The target was a DUF2187 domain-containing protein from Sporosarcina: MKELIRLAFPRKDRPISDFVASRYVDEVISFNRNQHEVSGTIHKILENSVIVKISEADAEQIGAASNMTVVAHKNYTVE

The starting binder was a nanobody, numbered sequentially along its chain: QVQLQESGGGSVQPGGSLTLSCAASGYTRRIPVYGWFRQAPGKENEGVAAIYVRVETTTYADSVKGRFTISRDNAKDTVYLRMNSLKPEDTAIYYCASKRIDPRTLESYYYWGQGTQVTVSS

All structures, and all judgments of whether binding rose, fell or held, were computed rather than measured.

## Candidate 1: P103N + R104N

In the binder's CDR3 loop, P103 rested against target S22 and Y24 and made a backbone hydrogen bond to target R23, while R104 touched target E79. Per the model, P103N + R104N probably impaired recognition severely, and the starting design remained the current lead.

No reliable bound structure emerged. Proline restricts the backbone, so replacing it may have loosened the loop, although the loss of arginine could also have mattered.

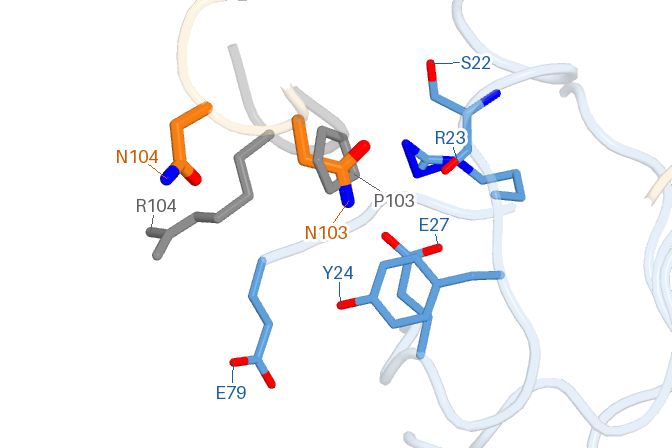
P103N + R104N near target S22, R23, Y24 and E79, with old side chains in gray, new ones in orange and target residues in blue. Throughout, dashed lines are the polar contacts of just the one model drawn; the text goes by what most predictions agree on, which may be fewer bonds.

## Candidate 2: V55I + T57S

In CDR2, V55 lay against target I16 and E47, and T57 hydrogen-bonded to that same glutamate. The V55I + T57S variant was predicted to bind about as well as the current lead and was not kept.

I55 retained both contacts and reached target I45, as did binder R54. S57 hydrogen-bonded to target K12 instead of E47. These conservative changes seemed to rearrange contacts without a net gain.

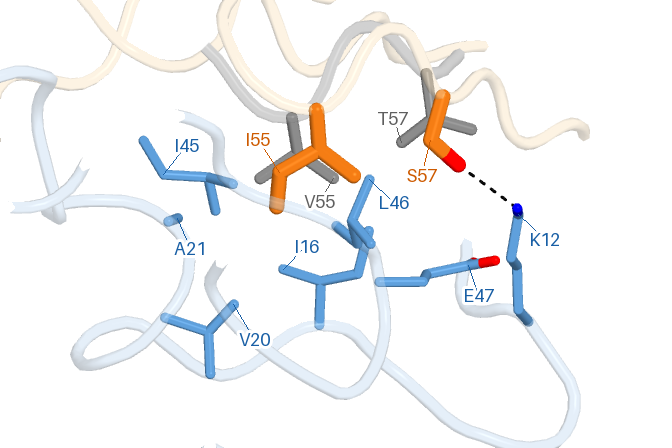
V55I + T57S near target K12, I16, I45 and E47.

## Candidate 3: R54K + P103E

R54 in CDR2 hydrogen-bonded to the backbone of target S22 and R23 and leaned on target Y24, the same stretch that P103 contacted. With R54K + P103E, predicted affinity fell sharply, and the pair was dropped.

The model could not place this binder with confidence. Changing both residues that held this stretch may have been too disruptive, but their separate effects were unknown.

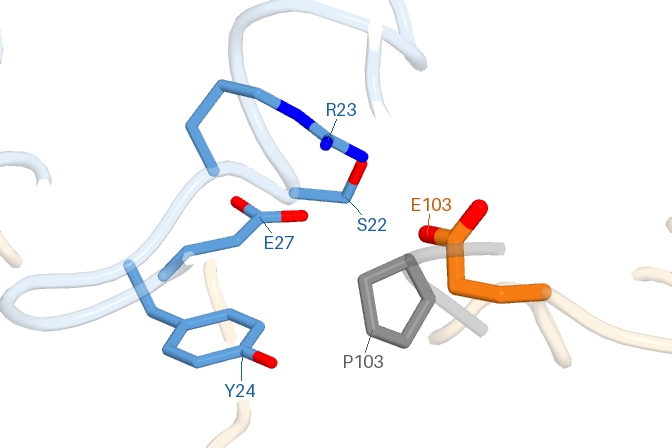
P103E overlaid on the earlier design's pose, near target S22, R23, Y24 and E27.

## Candidate 4: P32Y + R104Y

P32 in CDR1 sat against target A21, and R104 against target E79. Compared with the current lead, P32Y + R104Y was predicted to reduce affinity greatly and was discarded.

There was no dependable complex to inspect. Tyrosine is much bulkier than proline and may have crowded the target helix carrying A21, though the second tyrosine could have been responsible.

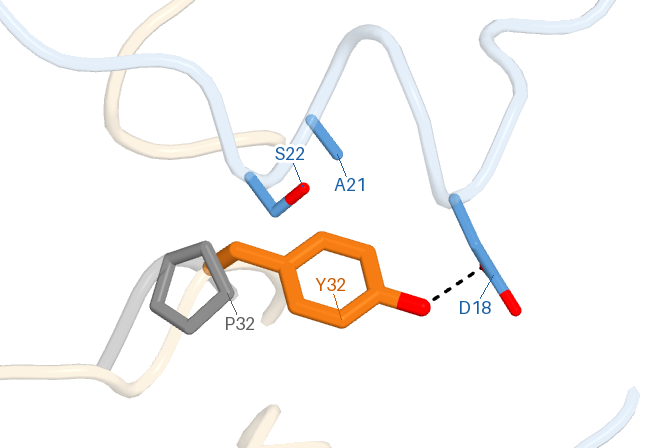
P32Y near target D18, A21 and S22.

## Candidate 5: Y52L + R104K

The ring of Y52 in CDR2 touched target I16 and A21, while R104 met target E79. According to the model, Y52L + R104K probably weakened recognition drastically, so the current lead stayed.

The binding mode became uncertain. Lysine preserved the charge at 104, which made Y52L the more tempting suspect, since leucine lacks tyrosine's broad, flat surface.

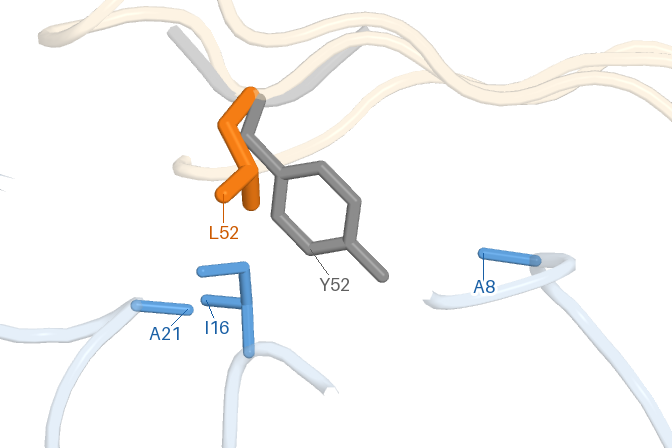
Y52L overlaid on the earlier design's pose, near target A8, I16 and A21.

## Candidate 6: V55L + I101V

V55 contacted target I16 and E47, and I101 in CDR3 lay against target D18 and S22. The V55L + I101V variant was a far weaker predicted binder and was set aside.

No convincing pose was found, so contacts could not explain why such mild swaps did so much. Leucine branches farther from the backbone than valine or the tolerated isoleucine, and V101 was shorter than its predecessor. Either could have spoiled the fit.

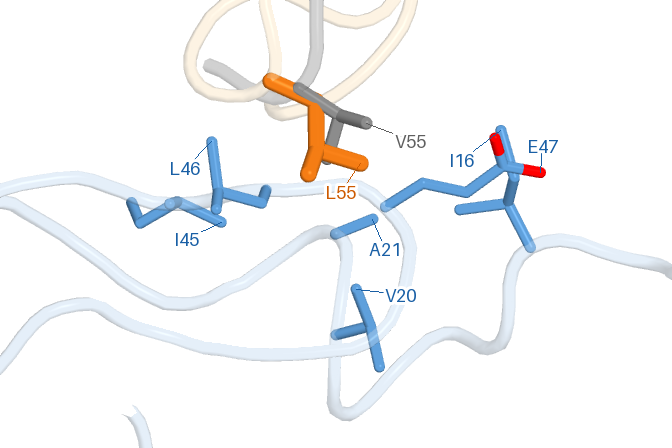
V55L near target I16, V20, I45 and E47.

## Candidate 7: A50Y + L106F

A50 in CDR2 had no consistent target contact, whereas L106 in CDR3 touched target F19. When A50Y + L106F was introduced, modelled affinity dropped steeply, and neither mutation was kept.

The variant had no trustworthy bound arrangement. Both mutations added aromatic bulk, perhaps more than there was room for.

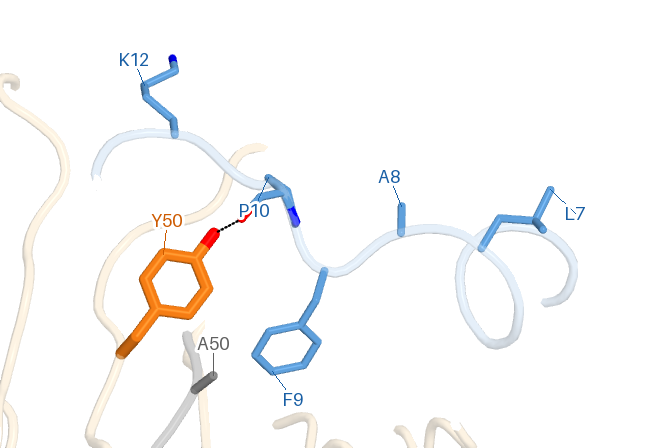
A50Y near target L7, A8, F9 and P10.

## Candidate 8: V55K + T59V

V55 sat against target I16 and E47, and T59, farther along CDR2, touched target P10. V55K + T59V was predicted to cut affinity heavily relative to the current lead, which stayed in place.

The model did not settle on a complex. Lysine might in principle pair with target E47, but a charge could be costly beside nonpolar I16. The effect of T59V could not be separated out.

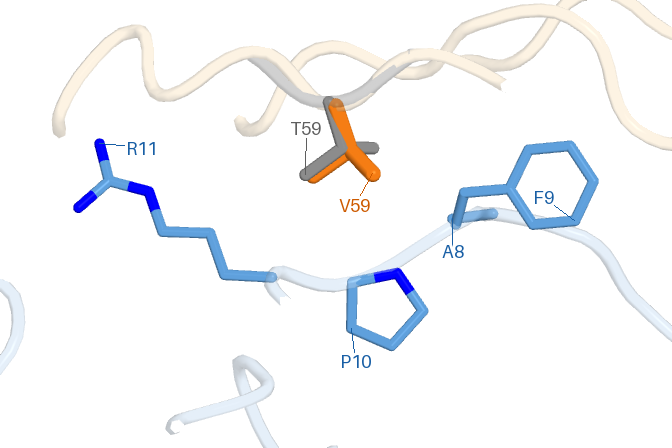
T59V overlaid on the earlier design's pose, near target F9, P10 and R11.

## Candidate 9: T57V + T59I

Of these two CDR2 threonines, T57 hydrogen-bonded to target E47 and T59 rested on target P10. Per the model, T57V + T59I probably enhanced recognition, and this variant became the current lead.

V57 lay against target I16 and E47, and I59 met target F9. Valine resembles threonine in shape but has a methyl in place of the hydroxyl. Covering nonpolar surface plausibly outweighed the lost hydrogen bond, though the credit belonged to the pair.

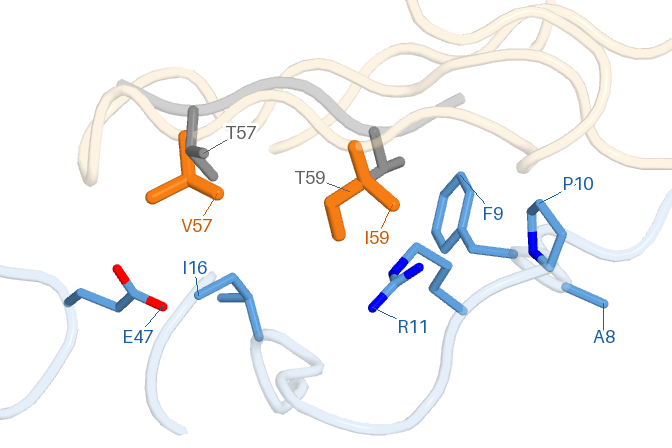
T57V + T59I near target F9, P10, I16 and E47.

## Candidate 10: P32E + K99R

P32 touched target A21, while K99 in CDR3 contacted target L7 and formed a salt bridge with target D18. Built from the new lead, P32E + K99R was the weaker predicted binder and was not retained.

E32 still touched target A21. R99 kept the salt bridge but lost target L7 and came close to the positive charge of target R14. That repulsion, or a glutamate against a nonpolar alanine, may explain the decline.

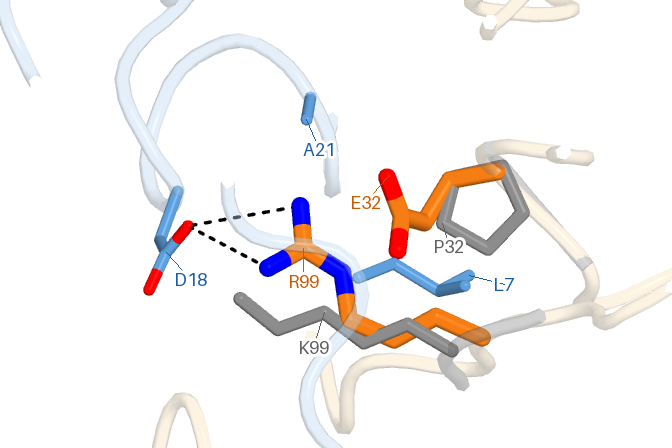
P32E + K99R near target L7, D18 and A21.

## Candidate 11: P32L + L106M

P32 and L106 contacted the same target helix, at A21 and F19 respectively. With P32L + L106M, computed affinity held roughly steady, and the current lead was unchanged.

L32 stayed on target A21, while M106 had no lasting contact. Binder R54 shifted its hydrogen bonding along the target backbone, and binder V55 traded target I16 for V20. Neither the proline at 32 nor the contact with target F19 appeared essential.

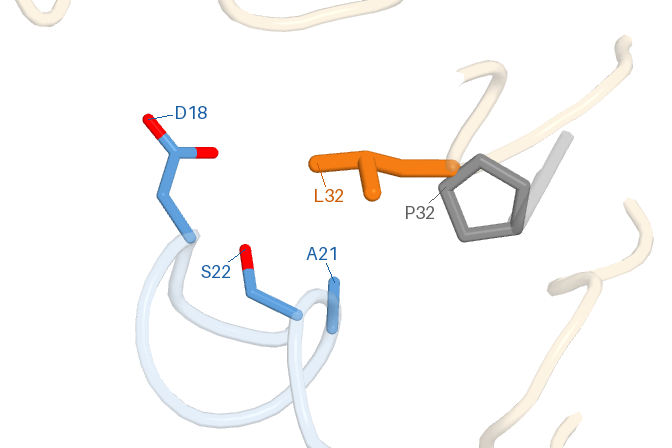
P32L near target D18, A21 and S22.

## Candidate 12: R54F + Y109E

In the current lead, R54 hydrogen-bonded to the backbone of target A21 and R23 and touched target Y24 and I45. Y109 in CDR3 had no stable contact. R54F + Y109E was predicted to enhance affinity and became the current lead.

F54 lay against target R23, and E109 remained out of contact. Binder V55 lost target I16, and binder P103 lost target S22, so the contacts did not readily explain the gain. Removing a positive charge beside target R23 may have helped, but an indirect effect of Y109E was also possible.

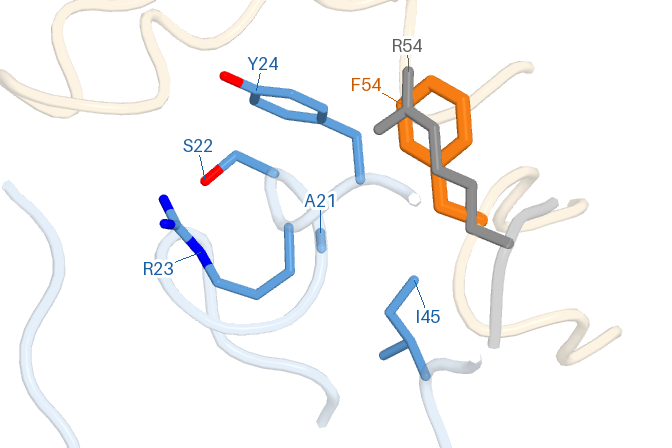
R54F near target A21, R23, Y24 and I45.

## Candidate 13: P32L + V55F

P32 still met target A21, and V55 now rested on target I45 and L46. The model indicated that P32L + V55F probably damaged recognition badly, and it went no further.

No credible complex was produced. Because P32L had been tolerated in an earlier background, suspicion fell on F55, whose ring may have been too large to fit against the target strand.

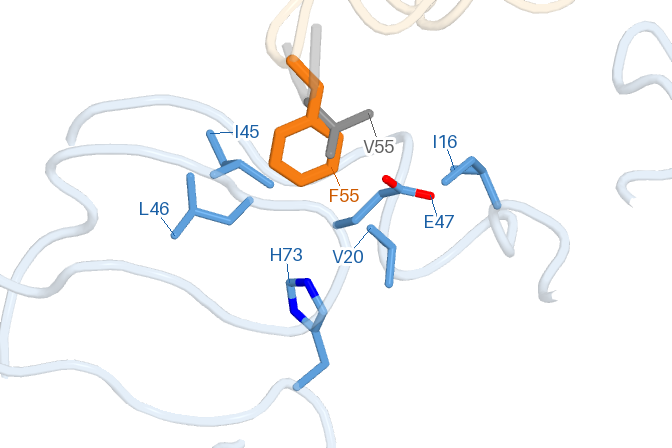
V55F overlaid on the earlier design's pose, near target I16, I45, L46 and E47.

## Candidate 14: V57I + I59T

V57 contacted target I16 and E47, while I59 now only grazed target R11. The V57I + I59T variant was predicted to be about as strong a binder as the current lead and did not replace it.

I57 kept both contacts, and T59 touched target K12. Restoring this threonine at no apparent cost hinted that nonpolar character mattered more at 57 than at 59, unless the two changes offset each other.

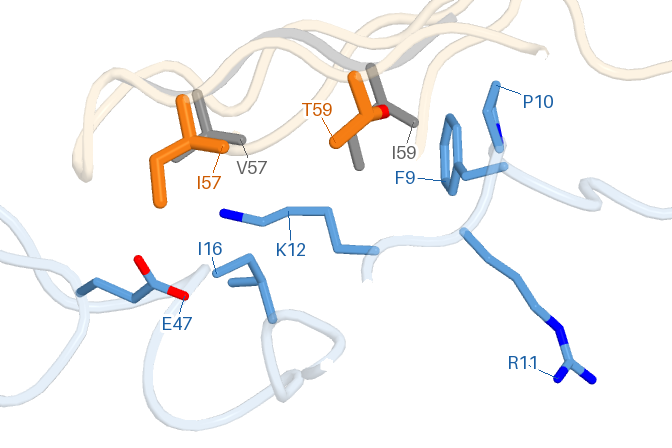
V57I + I59T near target R11, K12, I16 and E47.

## Candidate 15: I59V + P103E

I59 brushed target R11, and P103 touched target Y24 while its backbone hydrogen-bonded to target R23. Under I59V + P103E, predicted affinity plunged, and the pair was abandoned.

The binder's placement was unreliable. Every replacement of P103 so far had accompanied such a collapse, suggesting a role in shaping CDR3. However, valine at 59 had also appeared in a variant that collapsed.

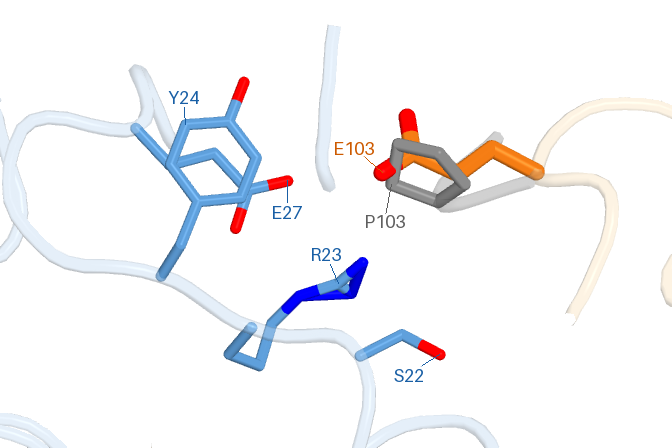
P103E near target S22, R23, Y24 and E27.

## Candidate 16: V57K + D102P

V57 lay against target I16 and E47, and D102 in CDR3 made no regular contact. Against the current lead, V57K + D102P was predicted to reduce affinity substantially and was not adopted.

K57 kept both contacts and added a salt bridge to target E47, while P102 stayed out of contact. However, binder I101 lost target S22, and binder P103 lost its hydrogen bond to target R23. The extra proline may have distorted CDR3, or lysine may have suited target I16 poorly. A new salt bridge was no guarantee of improvement.

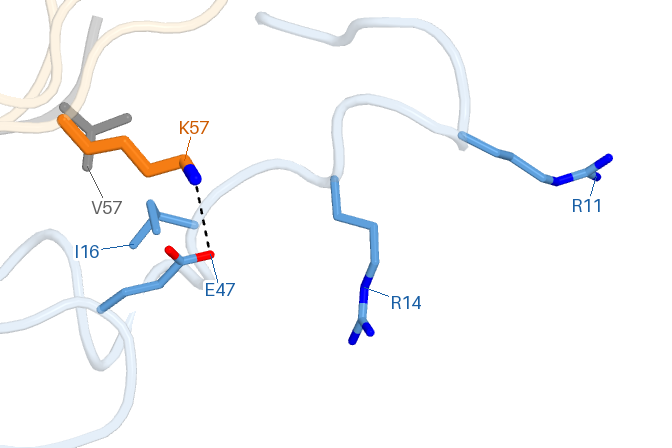
V57K near target R11, R14, I16 and E47.

## Candidate 17: R30H + P32A

In CDR1, R30 touched target Y24 and P32 touched target A21. Per the model, R30H + P32A probably improved recognition, and it took over as the current lead.

Both new residues kept those partners. Binder F54 gained contact with target Y24, while binder Y110 lost target L7. Smaller CDR1 side chains may have let F54 settle against the tyrosine, though neither mutation was tested alone.

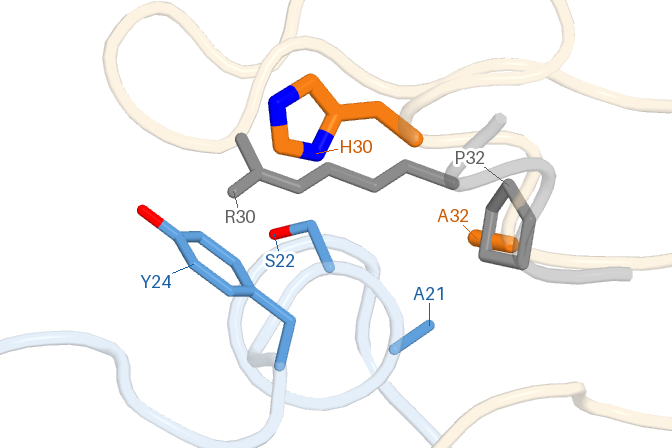
R30H + P32A near target A21, S22 and Y24.

## Candidate 18: Y52S + Y111A

Y52 lay against target I16 and A21, whereas Y111 in CDR3 had no persistent contact. The Y52S + Y111A variant was a much weaker predicted binder than the current lead and was dropped.

No well-defined complex remained. As with Y52L, removing the ring may have left a gap over nonpolar target surface, although Y111 could have been supporting the binder's own structure.

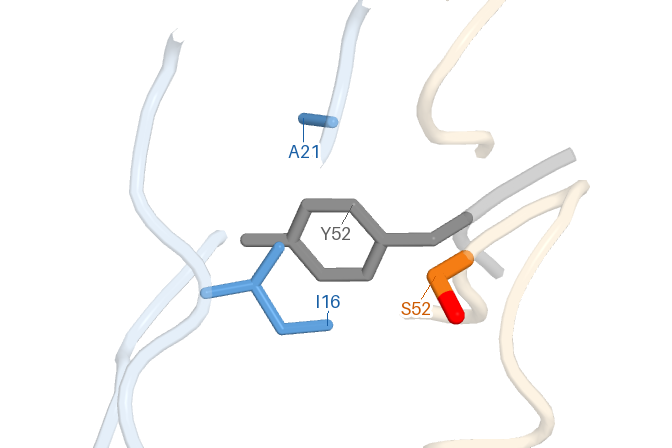
Y52S near target I16 and A21.

## Candidate 19: D102R + R104S

D102 only skimmed target S22, and R104 hydrogen-bonded to the backbone of target E79. With D102R + R104S, modelled affinity was essentially unchanged, and the current lead stood.

Neither new residue held a target contact. Binder F54 lost target R23 and Y24, while binder Y110 and W112 picked up target L7. R104 thus looked replaceable, casting more suspicion on the mutations paired with it earlier, although R102 may have compensated for its charge.

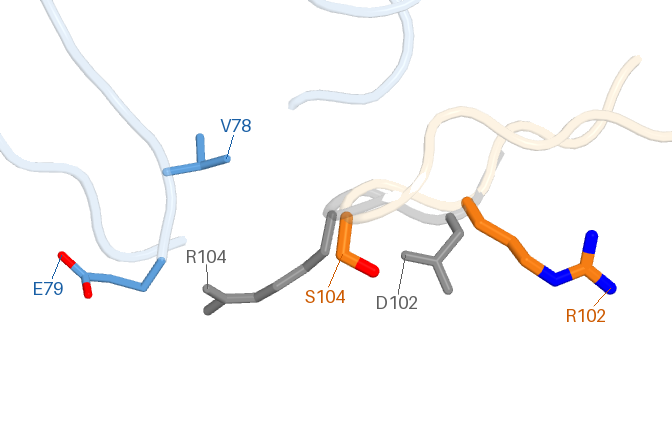
D102R + R104S near target V78 and E79.

## The final design

The best design was candidate 17, carrying R30H + P32A + R54F + T57V + T59I + Y109E. It was predicted to bind far better than the starting nanobody, with moderate confidence in the modelled interface.

Its sequence: QVQLQESGGGSVQPGGSLTLSCAASGYTRHIAVYGWFRQAPGKENEGVAAIYVFVEVTIYADSVKGRFTISRDNAKDTVYLRMNSLKPEDTAIYYCASKRIDPRTLESEYYWGQGTQVTVSS

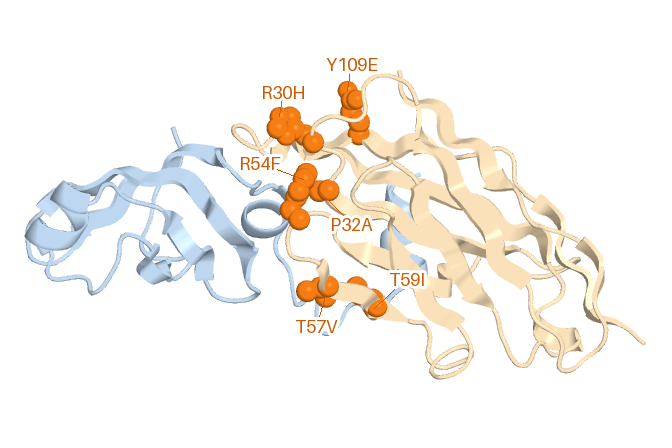
The whole final complex, with the target in pale blue, the binder in pale orange and side chains that differ from the start as orange spheres.

## What this target wants from a binder

The predictions favored a largely nonpolar CDR2 face: tyrosine at 52 over target I16 and A21, valine or isoleucine at 55 against target I16 and I45 to E47, and valine or isoleucine at 57 beside target I16 and E47. Position 59 accepted isoleucine or threonine. Around target A21 to Y24, they favored phenylalanine at 54, histidine at 30 and alanine at 32.

In CDR3, they favored keeping K99 paired with target D18, I101 against target D18 and S22, and P103 with its backbone hydrogen bond to target R23. Positions 104 and 106 appeared more forgiving. Binder F37, N45, Y110 and W112 also covered the target's N-terminal region, but were never varied.

The predictions argued against replacing Y52 or P103, and against leucine, lysine or phenylalanine at 55. Tyrosine at 32 or 50, lysine at 57, valine at 59, arginine at 99 and proline at 102 also accompanied predicted losses. Since every mutation came with a partner, each of these preferences remained an inference.